The target is a bacterial DUF1828 domain-containing protein.

Target sequence: MNANIRNRLNIEIKKAYYVFTRYKSPCTFAILYHEEELHVAKLGEFVRISDHLLKVDDNHYFINFAFTEQNGAFKASQNLILYLDKHFNNRTSCIAVDTFDSTHSSTIVINRLMQILQEIKKDPYSRIEDENILNGLV

Starting minibinder: MNIIDLSDEENKEIFDKFYKNLKDYLKEQGDDIKAKQLDEFLSELKSKGFGPEESLDLFILYFGPLI

Folding the sequences together gives this model.
């Protein structure tokens, strides 16, 4: 991950923390993996106007589900997977969702989401998981 | 923009202009779904009792790249 993308992720996460601290408005962070290259304009058709997208690389997007608690983010992720599967006529997307915790640094946020994604990729039947998948690790 | 130096009236004026411009843009593009989602955001701000400064700050934070 290049320094420009890391800086933009840090800004987006710190912005979300500012919103929560000042206005008590919840949000949920996620990372989408898709095997094929995915353009931000196309992905934007499948999310809400309030959802923020940041391309991490050709196959990964950071998503901020604004005004959305974990349960709502999980449902939004299910819808997003269905749209992507239909659009690409394949089943190669997965989404890590992490419960909001403003005590985490931006590095911790991204590392946890990537760690959840790696665990999803080990189980071919699971497409969306939250941080509970990490509890089974030794 | 430094909104800390603006009055409530000034903040409301800017908010109304940004809101109308974004909503008009979305309708011009035929994106009625996202225009409705913008109205839902406004309703959320009102339901939480946010004043003009808070509403403008939140609007810019969520939609700044679009305006």
């Amino acid at each position: 991950m290049n320094a420009n993308i890391r800086n933009r992720l840090n800004i987006e996460i710190k912005k979300a923390y500012y919103v929560f601290t000042r206005y008590k408005s919840p949000c949920t962070f996620a990372i989408l993996y898709h095997e094929e290259e995915l353009h931000v304009a196309k992905l934007g058709e499948f999310v809400r106007i309030s959802d923020h997208l940041l391309k991490v690389d050709d196959n990964h997007y950071f998503i901020n589900f604004a005004f959305t608690e974990q349960n709502g983010a999980f449902k939004a992720s299910q819808n997003l997977i269905l749209y992507l599967d239909k659009h690409f006529n394949n089943r190669t997307s997965c989404i890590a969702v992490d419960t909001f915790d403003s005590t985490h640094s931006s590095t911790i946020v991204i590392n946890r989401l990537m760690q959840i994604l790696q665990e999803i990729k080990k189980d071919p039947y699971s497409r969306i998981e939250d941080e509970n998948i990490l509890n089974g690790l030794v | 923009m430094n909104i800390i130096d603006l009055s409530d009236e000034e903040n409301k004026e800017i908010f109304d202009k940004f809101y109308k411009n974004l909503k008009d843009y979305l309708k011009e593009q035929g994106d009625d779904i996202k225009a409705k989602q913008l109205d839902e955001f406004l309703s959320e701000l009102k339901s939480k009792g946010f004043g003009p400064e808070e509403s403008l700050d939140l609007f810019i934070l969520y939609f700044g790249p679009l305006i």

All structures and outcomes here are computed predictions, untested by experiment.

## Step 1: L61I, F63M

Problem: In binder helix 3, L61 touches target K15 and Y18, its backbone hydrogen-bonding to K15, while F63 lies against target I49 and S50. Would L61I with F63M be expected to raise or lower binding?

Solution: Raise it, most likely, so this becomes the template. I61 trades K15 for V19 and keeps Y18; M63 retains both partners. Branched isoleucine or flexible methionine may fit these largely nonpolar surfaces better.

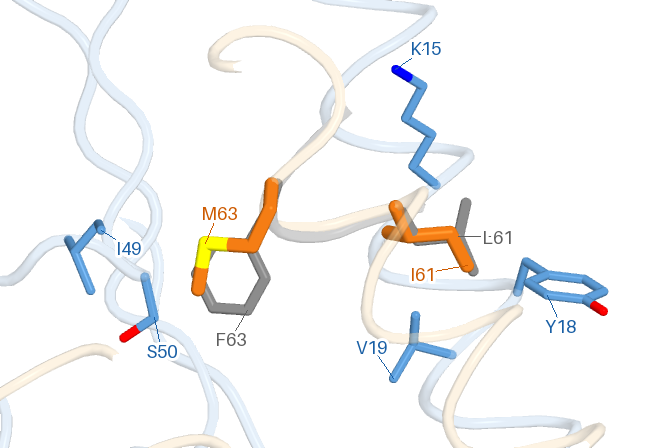
L61I and F63M near target K15, Y18, V19, I49 and S50, with old side chains gray, new ones orange and target residues blue. In every panel, a dashed line is a polar contact in that particular model; the discussion ignores those that don't recur across predictions.

## Step 2: E54A, L66H

Problem: Binder E54 rests on target Y23, and L66 on target I49. How does predicted binding shift with E54A and L66H?

Solution: It shifts upward, and both changes stay. A54 still touches Y23, while H66 keeps I49 and adds a hydrogen bond to its backbone. That bond may help, as may removing a charge beside the ring.

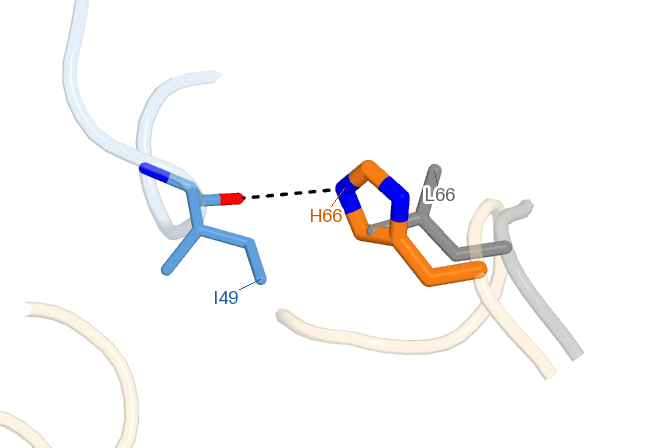
L66H beside target I49.

## Step 3: D31N, E44M

Problem: Binder loop residue D31 has no steady target contact; E44, in helix 2, meets target F67. Any benefit from D31N with E44M?

Solution: Yes, a predicted benefit, and the template takes both. N31 stays uninvolved and M44 touches F67, though binder L45 no longer does. Methionine plausibly suits a phenyl ring better than a carboxylate can.

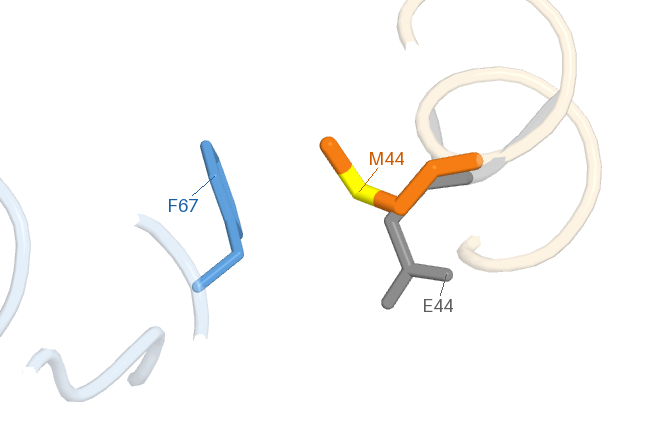
E44M beside target F67.

## Step 4: D57L, L58F, Y62N

Problem: Binder D57 hydrogen-bonds to target Y18 and Y23 and forms a salt bridge with R22. L58 touches target V19, Y23 and F67; Y62 touches V19, A66 and F67, its backbone bonding to H52. Is the D57L, L58F, Y62N variant stronger or weaker than the template?

Solution: Much weaker, by prediction, and it is dropped. No reliable bound arrangement emerges. Leucine cannot replace aspartate's polar bonds, though the other changes may also hurt.

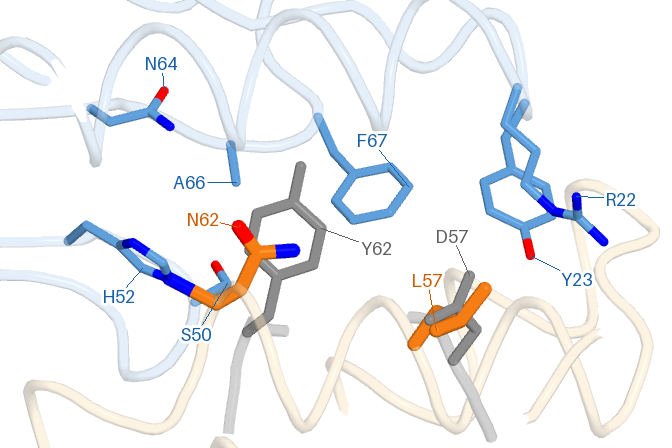
Y62N and D57L near target R22, Y23, H52 and F67.

## Step 5: M44Q, M63H

Problem: Binder M44 covers target F67, and M63 meets target I49 and S50. Should M44Q with M63H raise or lower binding?

Solution: Lower it sharply, most likely, so the template stands. The binder's placement becomes uncertain, perhaps because both nonpolar contacts turn more polar.

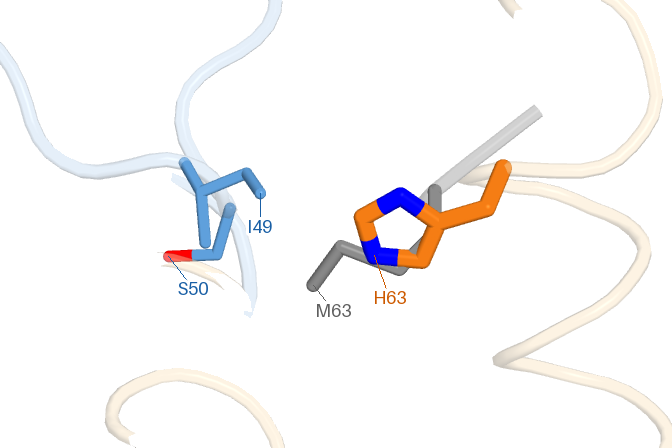
M63H beside target I49 and S50.

## Step 6: L58T, P65R

Problem: Binder L58 sits among target V19, Y23 and F67, and P65 against target H52. How does binding shift with L58T and P65R?

Solution: The prediction shifts far downward, with no dependable complex, and neither change stays. Threonine may underfill the hydrophobic patch, and arginine may crowd H52.

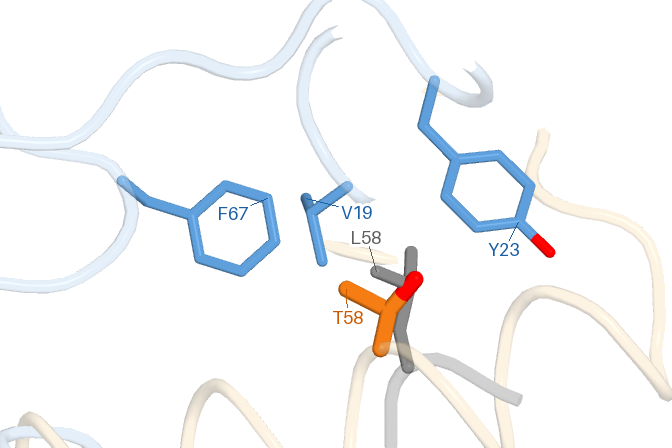
L58T laid onto the earlier design's pose, near target V19, Y23 and F67.

## Step 7: Q37I, F41M

Problem: In binder helix 2, Q37 touches target R48 and I49 and hydrogen-bonds to the I49 backbone; F41 meets target S50 and F67. Any benefit from Q37I with F41M?

Solution: None. The pair is a large predicted liability and is discarded. Docking is unresolved, but isoleucine's side chain cannot hydrogen-bond and methionine lacks the ring, so either loss could matter.

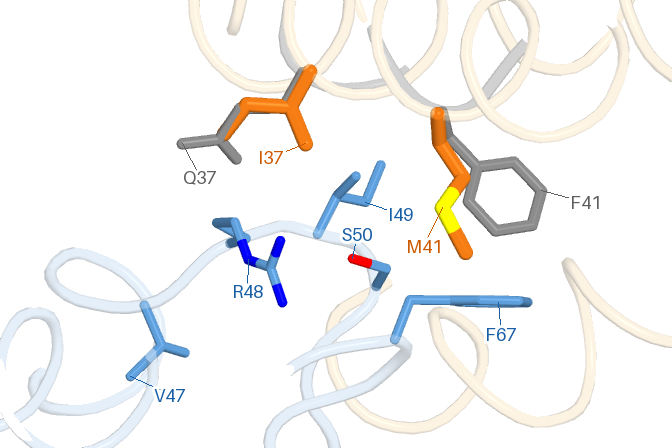
Q37I and F41M laid onto the earlier design's pose, near target R48, I49, S50 and F67.

## Step 8: L26Q, A54K, L58I

Problem: Binder L26 grazes target I49, A54 touches target Y23, and L58 contacts V19, Y23 and F67. Do L26Q, A54K and L58I make a stronger binder or a weaker one?

Solution: A far weaker one is predicted, without a trustworthy pose, and the template holds. Lysine may clash with the charge of target R22, or position 58 may need leucine's exact shape.

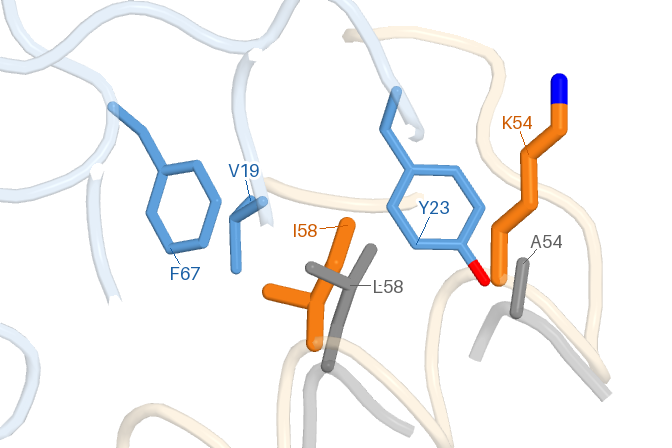
L58I and A54K near target V19, Y23 and F67.

## Step 9: L22D, L58K

Problem: Binder L22, in helix 1, only brushes target I49, while L58 occupies the target's V19, Y23, F67 patch. Would L22D with L58K raise or lower expected binding?

Solution: Lower it greatly, so both are rejected. The model cannot settle on a complex. Burying charge is costly, whether at the interface or within the binder.

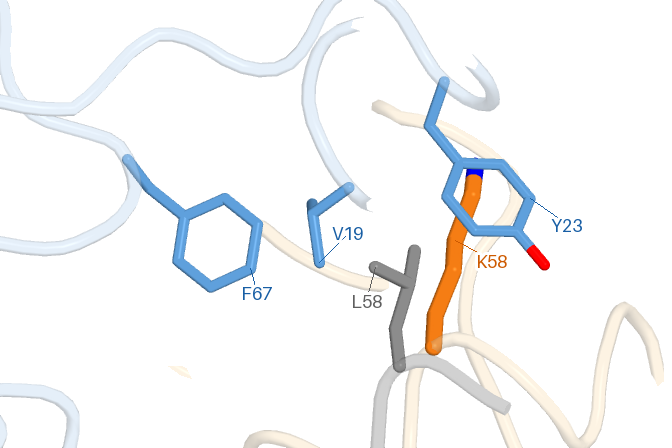
L58K near target V19, Y23 and F67.

## Step 10: K34P, F41H, M63F

Problem: Binder K34 hydrogen-bonds to the backbone of target G44 and V47 and touches I49. F41 meets target S50 and F67, and M63 meets I49 and S50. How does binding shift with K34P, F41H and M63F?

Solution: Steeply downward in the prediction, leaving the pose undefined and the template unchanged. Proline removes lysine's hydrogen-bond donor and may bend helix 2, though it need not be the only cause.

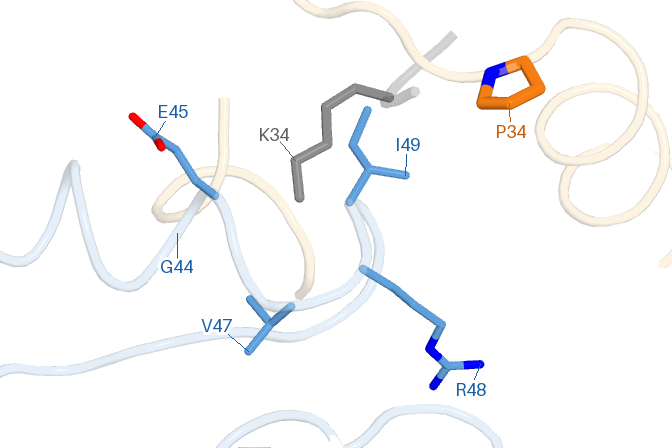
K34P laid onto the earlier design's pose, near target G44, V47 and I49.

## Step 11: K12I, Y62A

Problem: Binder K12, in helix 1, has no lasting target contact. Y62 touches target V19, A66 and F67, with a backbone bond to H52. Any benefit from K12I with Y62A?

Solution: None; predicted binding falls heavily, and the pair is set aside. With no credible complex, contacts cannot assign blame. Losing a helix-friendly lysine might unsettle the binder itself.

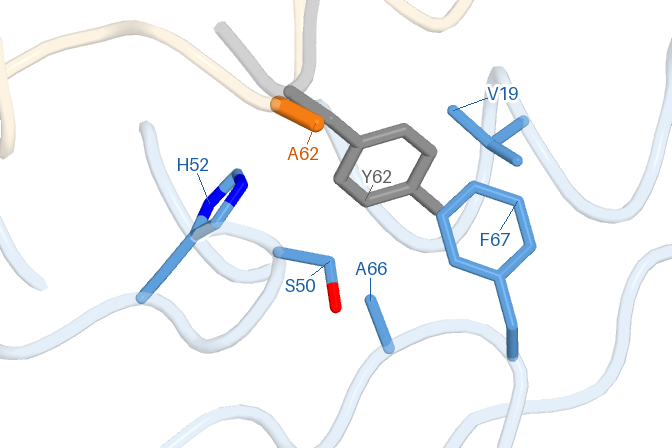
Y62A near target V19, H52, A66 and F67.

## Step 12: L22V, A54V

Problem: Binder L22 is at the fringe of target I49, and A54 lies against target Y23. Is the L22V, A54V variant stronger or weaker?

Solution: Far weaker, as modelled, with no convincing placement, so it is not kept. Valine branches near the backbone and may strain either helix.

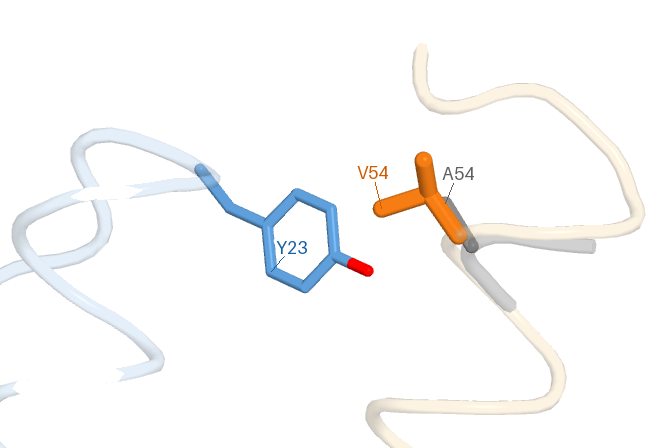
A54V beside target Y23.

## Step 13: Y62A, M63F

Problem: Binder Y62 reaches target V19, A66, F67 and H52, and M63 meets target I49 and S50. Should Y62A with M63F raise or lower binding?

Solution: Lower it substantially, most likely, and the template remains. A62 keeps only the backbone bond to H52. F63 retains its partners and binder L26 gains I49, but H66 loses its hydrogen bond and F41 leaves S50. The rigid ring may displace its neighbours.

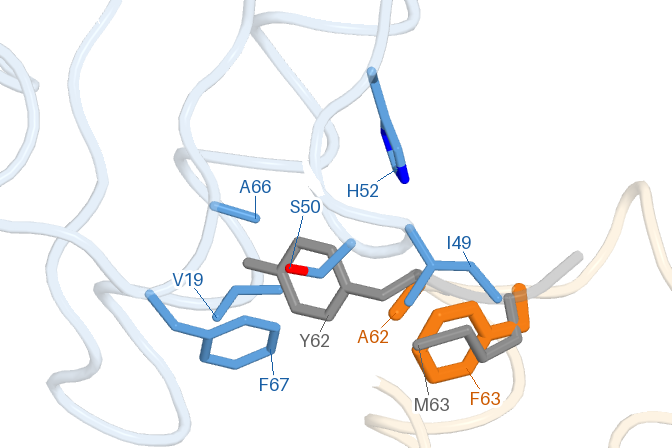
Y62A and M63F near target V19, I49, S50, H52 and F67.

## Step 14: K23R, I60L, Y62A

Problem: Binder K23 and I60 make no steady target contact, whereas Y62 touches target V19, A66 and F67 and bonds to H52. How does binding shift with K23R, I60L and Y62A?

Solution: It shifts upward in the prediction, and all three enter the template. Binder R23 and L60 remain off the interface, A62 keeps only its backbone bond, and F41 leaves target S50. Contacts do not explain the gain. The tyrosine ring appears dispensable here, casting suspicion on K12I and M63F in steps 11 and 13.

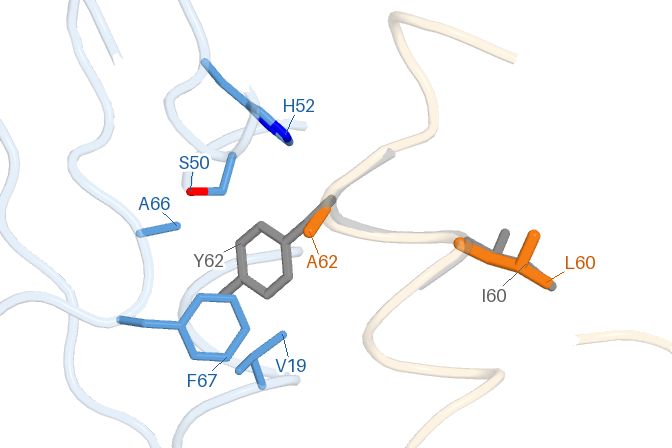
Y62A and I60L, with target V19, H52, A66 and F67.

## Step 15: D5K, D16N

Problem: Neither binder D5, in a loop, nor D16, in helix 1, steadily touches the target. Any benefit from D5K with D16N?

Solution: No predicted benefit, no harm, so the template keeps its aspartates. Neither replacement engages the target, which probably makes their charge unimportant.

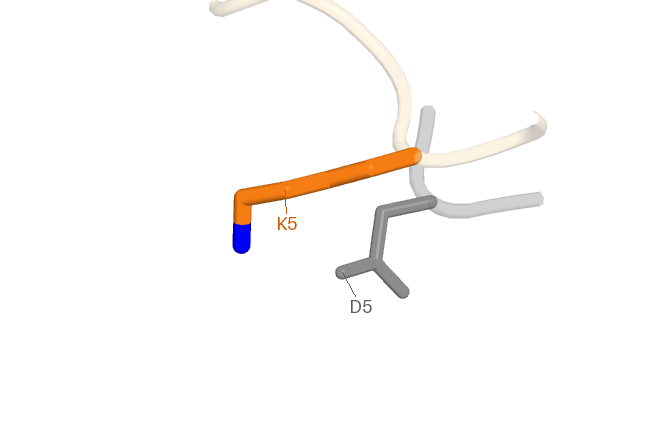
D5K, with no target residue close enough to draw.

## Step 16: N11Q, K12I, I14T

Problem: Binder N11, K12 and I14, in helix 1, all lack stable target contacts. Do N11Q, K12I and I14T give a stronger binder or a weaker one?

Solution: A much weaker one is expected, and it is dropped. No firm pose appears. Interface contacts offer no explanation, but K12I recurs from step 11, suggesting trouble in the binder's fold.

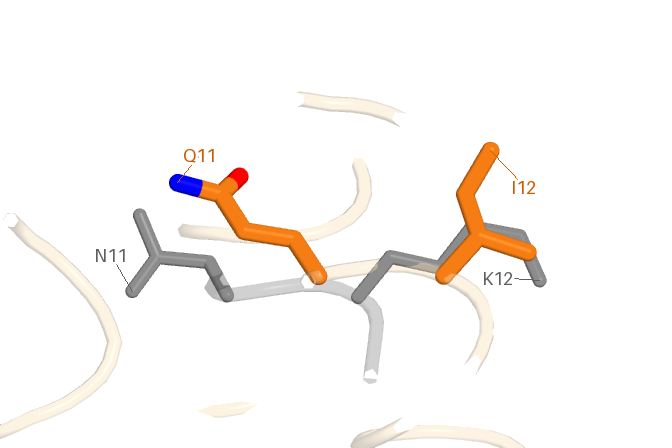
N11Q and K12I, with no target residue close enough to draw.

## Step 17: L42V, S43Q

Problem: Binder L42 and S43, in helix 2, have no consistent target partner. Would L42V with S43Q raise or lower predicted binding?

Solution: Raise it, and both are kept. Neither new residue engages the target, but binder F41 regains target S50, perhaps through a small adjustment of the helix.

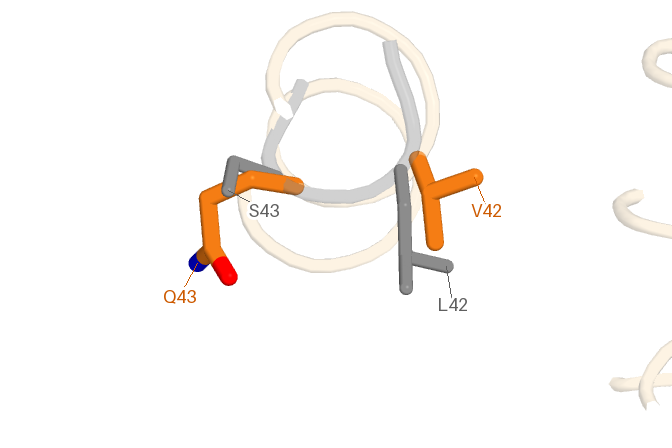
L42V and S43Q, with no target residue close enough to draw.

## What the target favors

The best design combines steps 1, 2, 3, 14 and 17. It has a confidently modelled interface and is predicted to bind far better than the start.

Final sequence: MNIIDLSDEENKEIFDKFYKNLRDYLKEQGNDIKAKQLDEFVQMLKSKGFGPEASLDLFLIAMGPHI

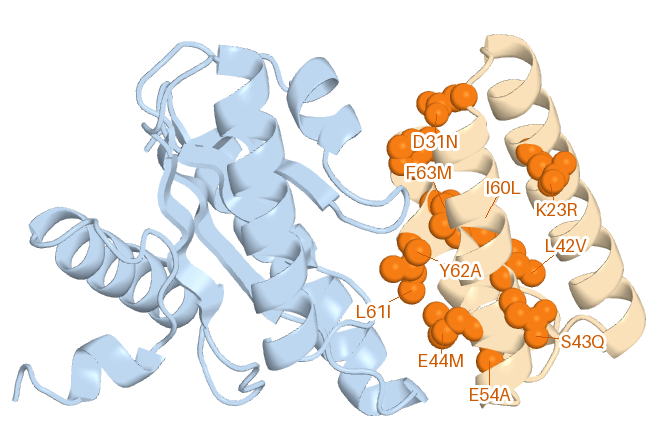
The final complex, with the target pale blue, the binder pale orange and side chains that differ from the start as orange spheres.

The predictions favor hydrophobic cover for target Y18, V19, Y23 and F67, supplied by binder F41, M44, F50, a small A54, L58 and I61. Beside this patch, acidic side chains fit: binder D57 hydrogen-bonds to target Y18 and Y23, and E53 pairs with target R22.

Around target I49, they favor flexible, nonpolar M63 and the hydrogen-bond donors K34, Q37 and H66, which reach the target's exposed backbone. Target H52 takes packing from binder P65 and a backbone bond from position 62, where alanine suffices.

The predictions argue against replacing binder L58 or F41, stripping the polar bonds at 34, 37 and 57, putting a ring at 63, or introducing K12I. Since changes always come in groups, these warnings apply most firmly to the combinations tried.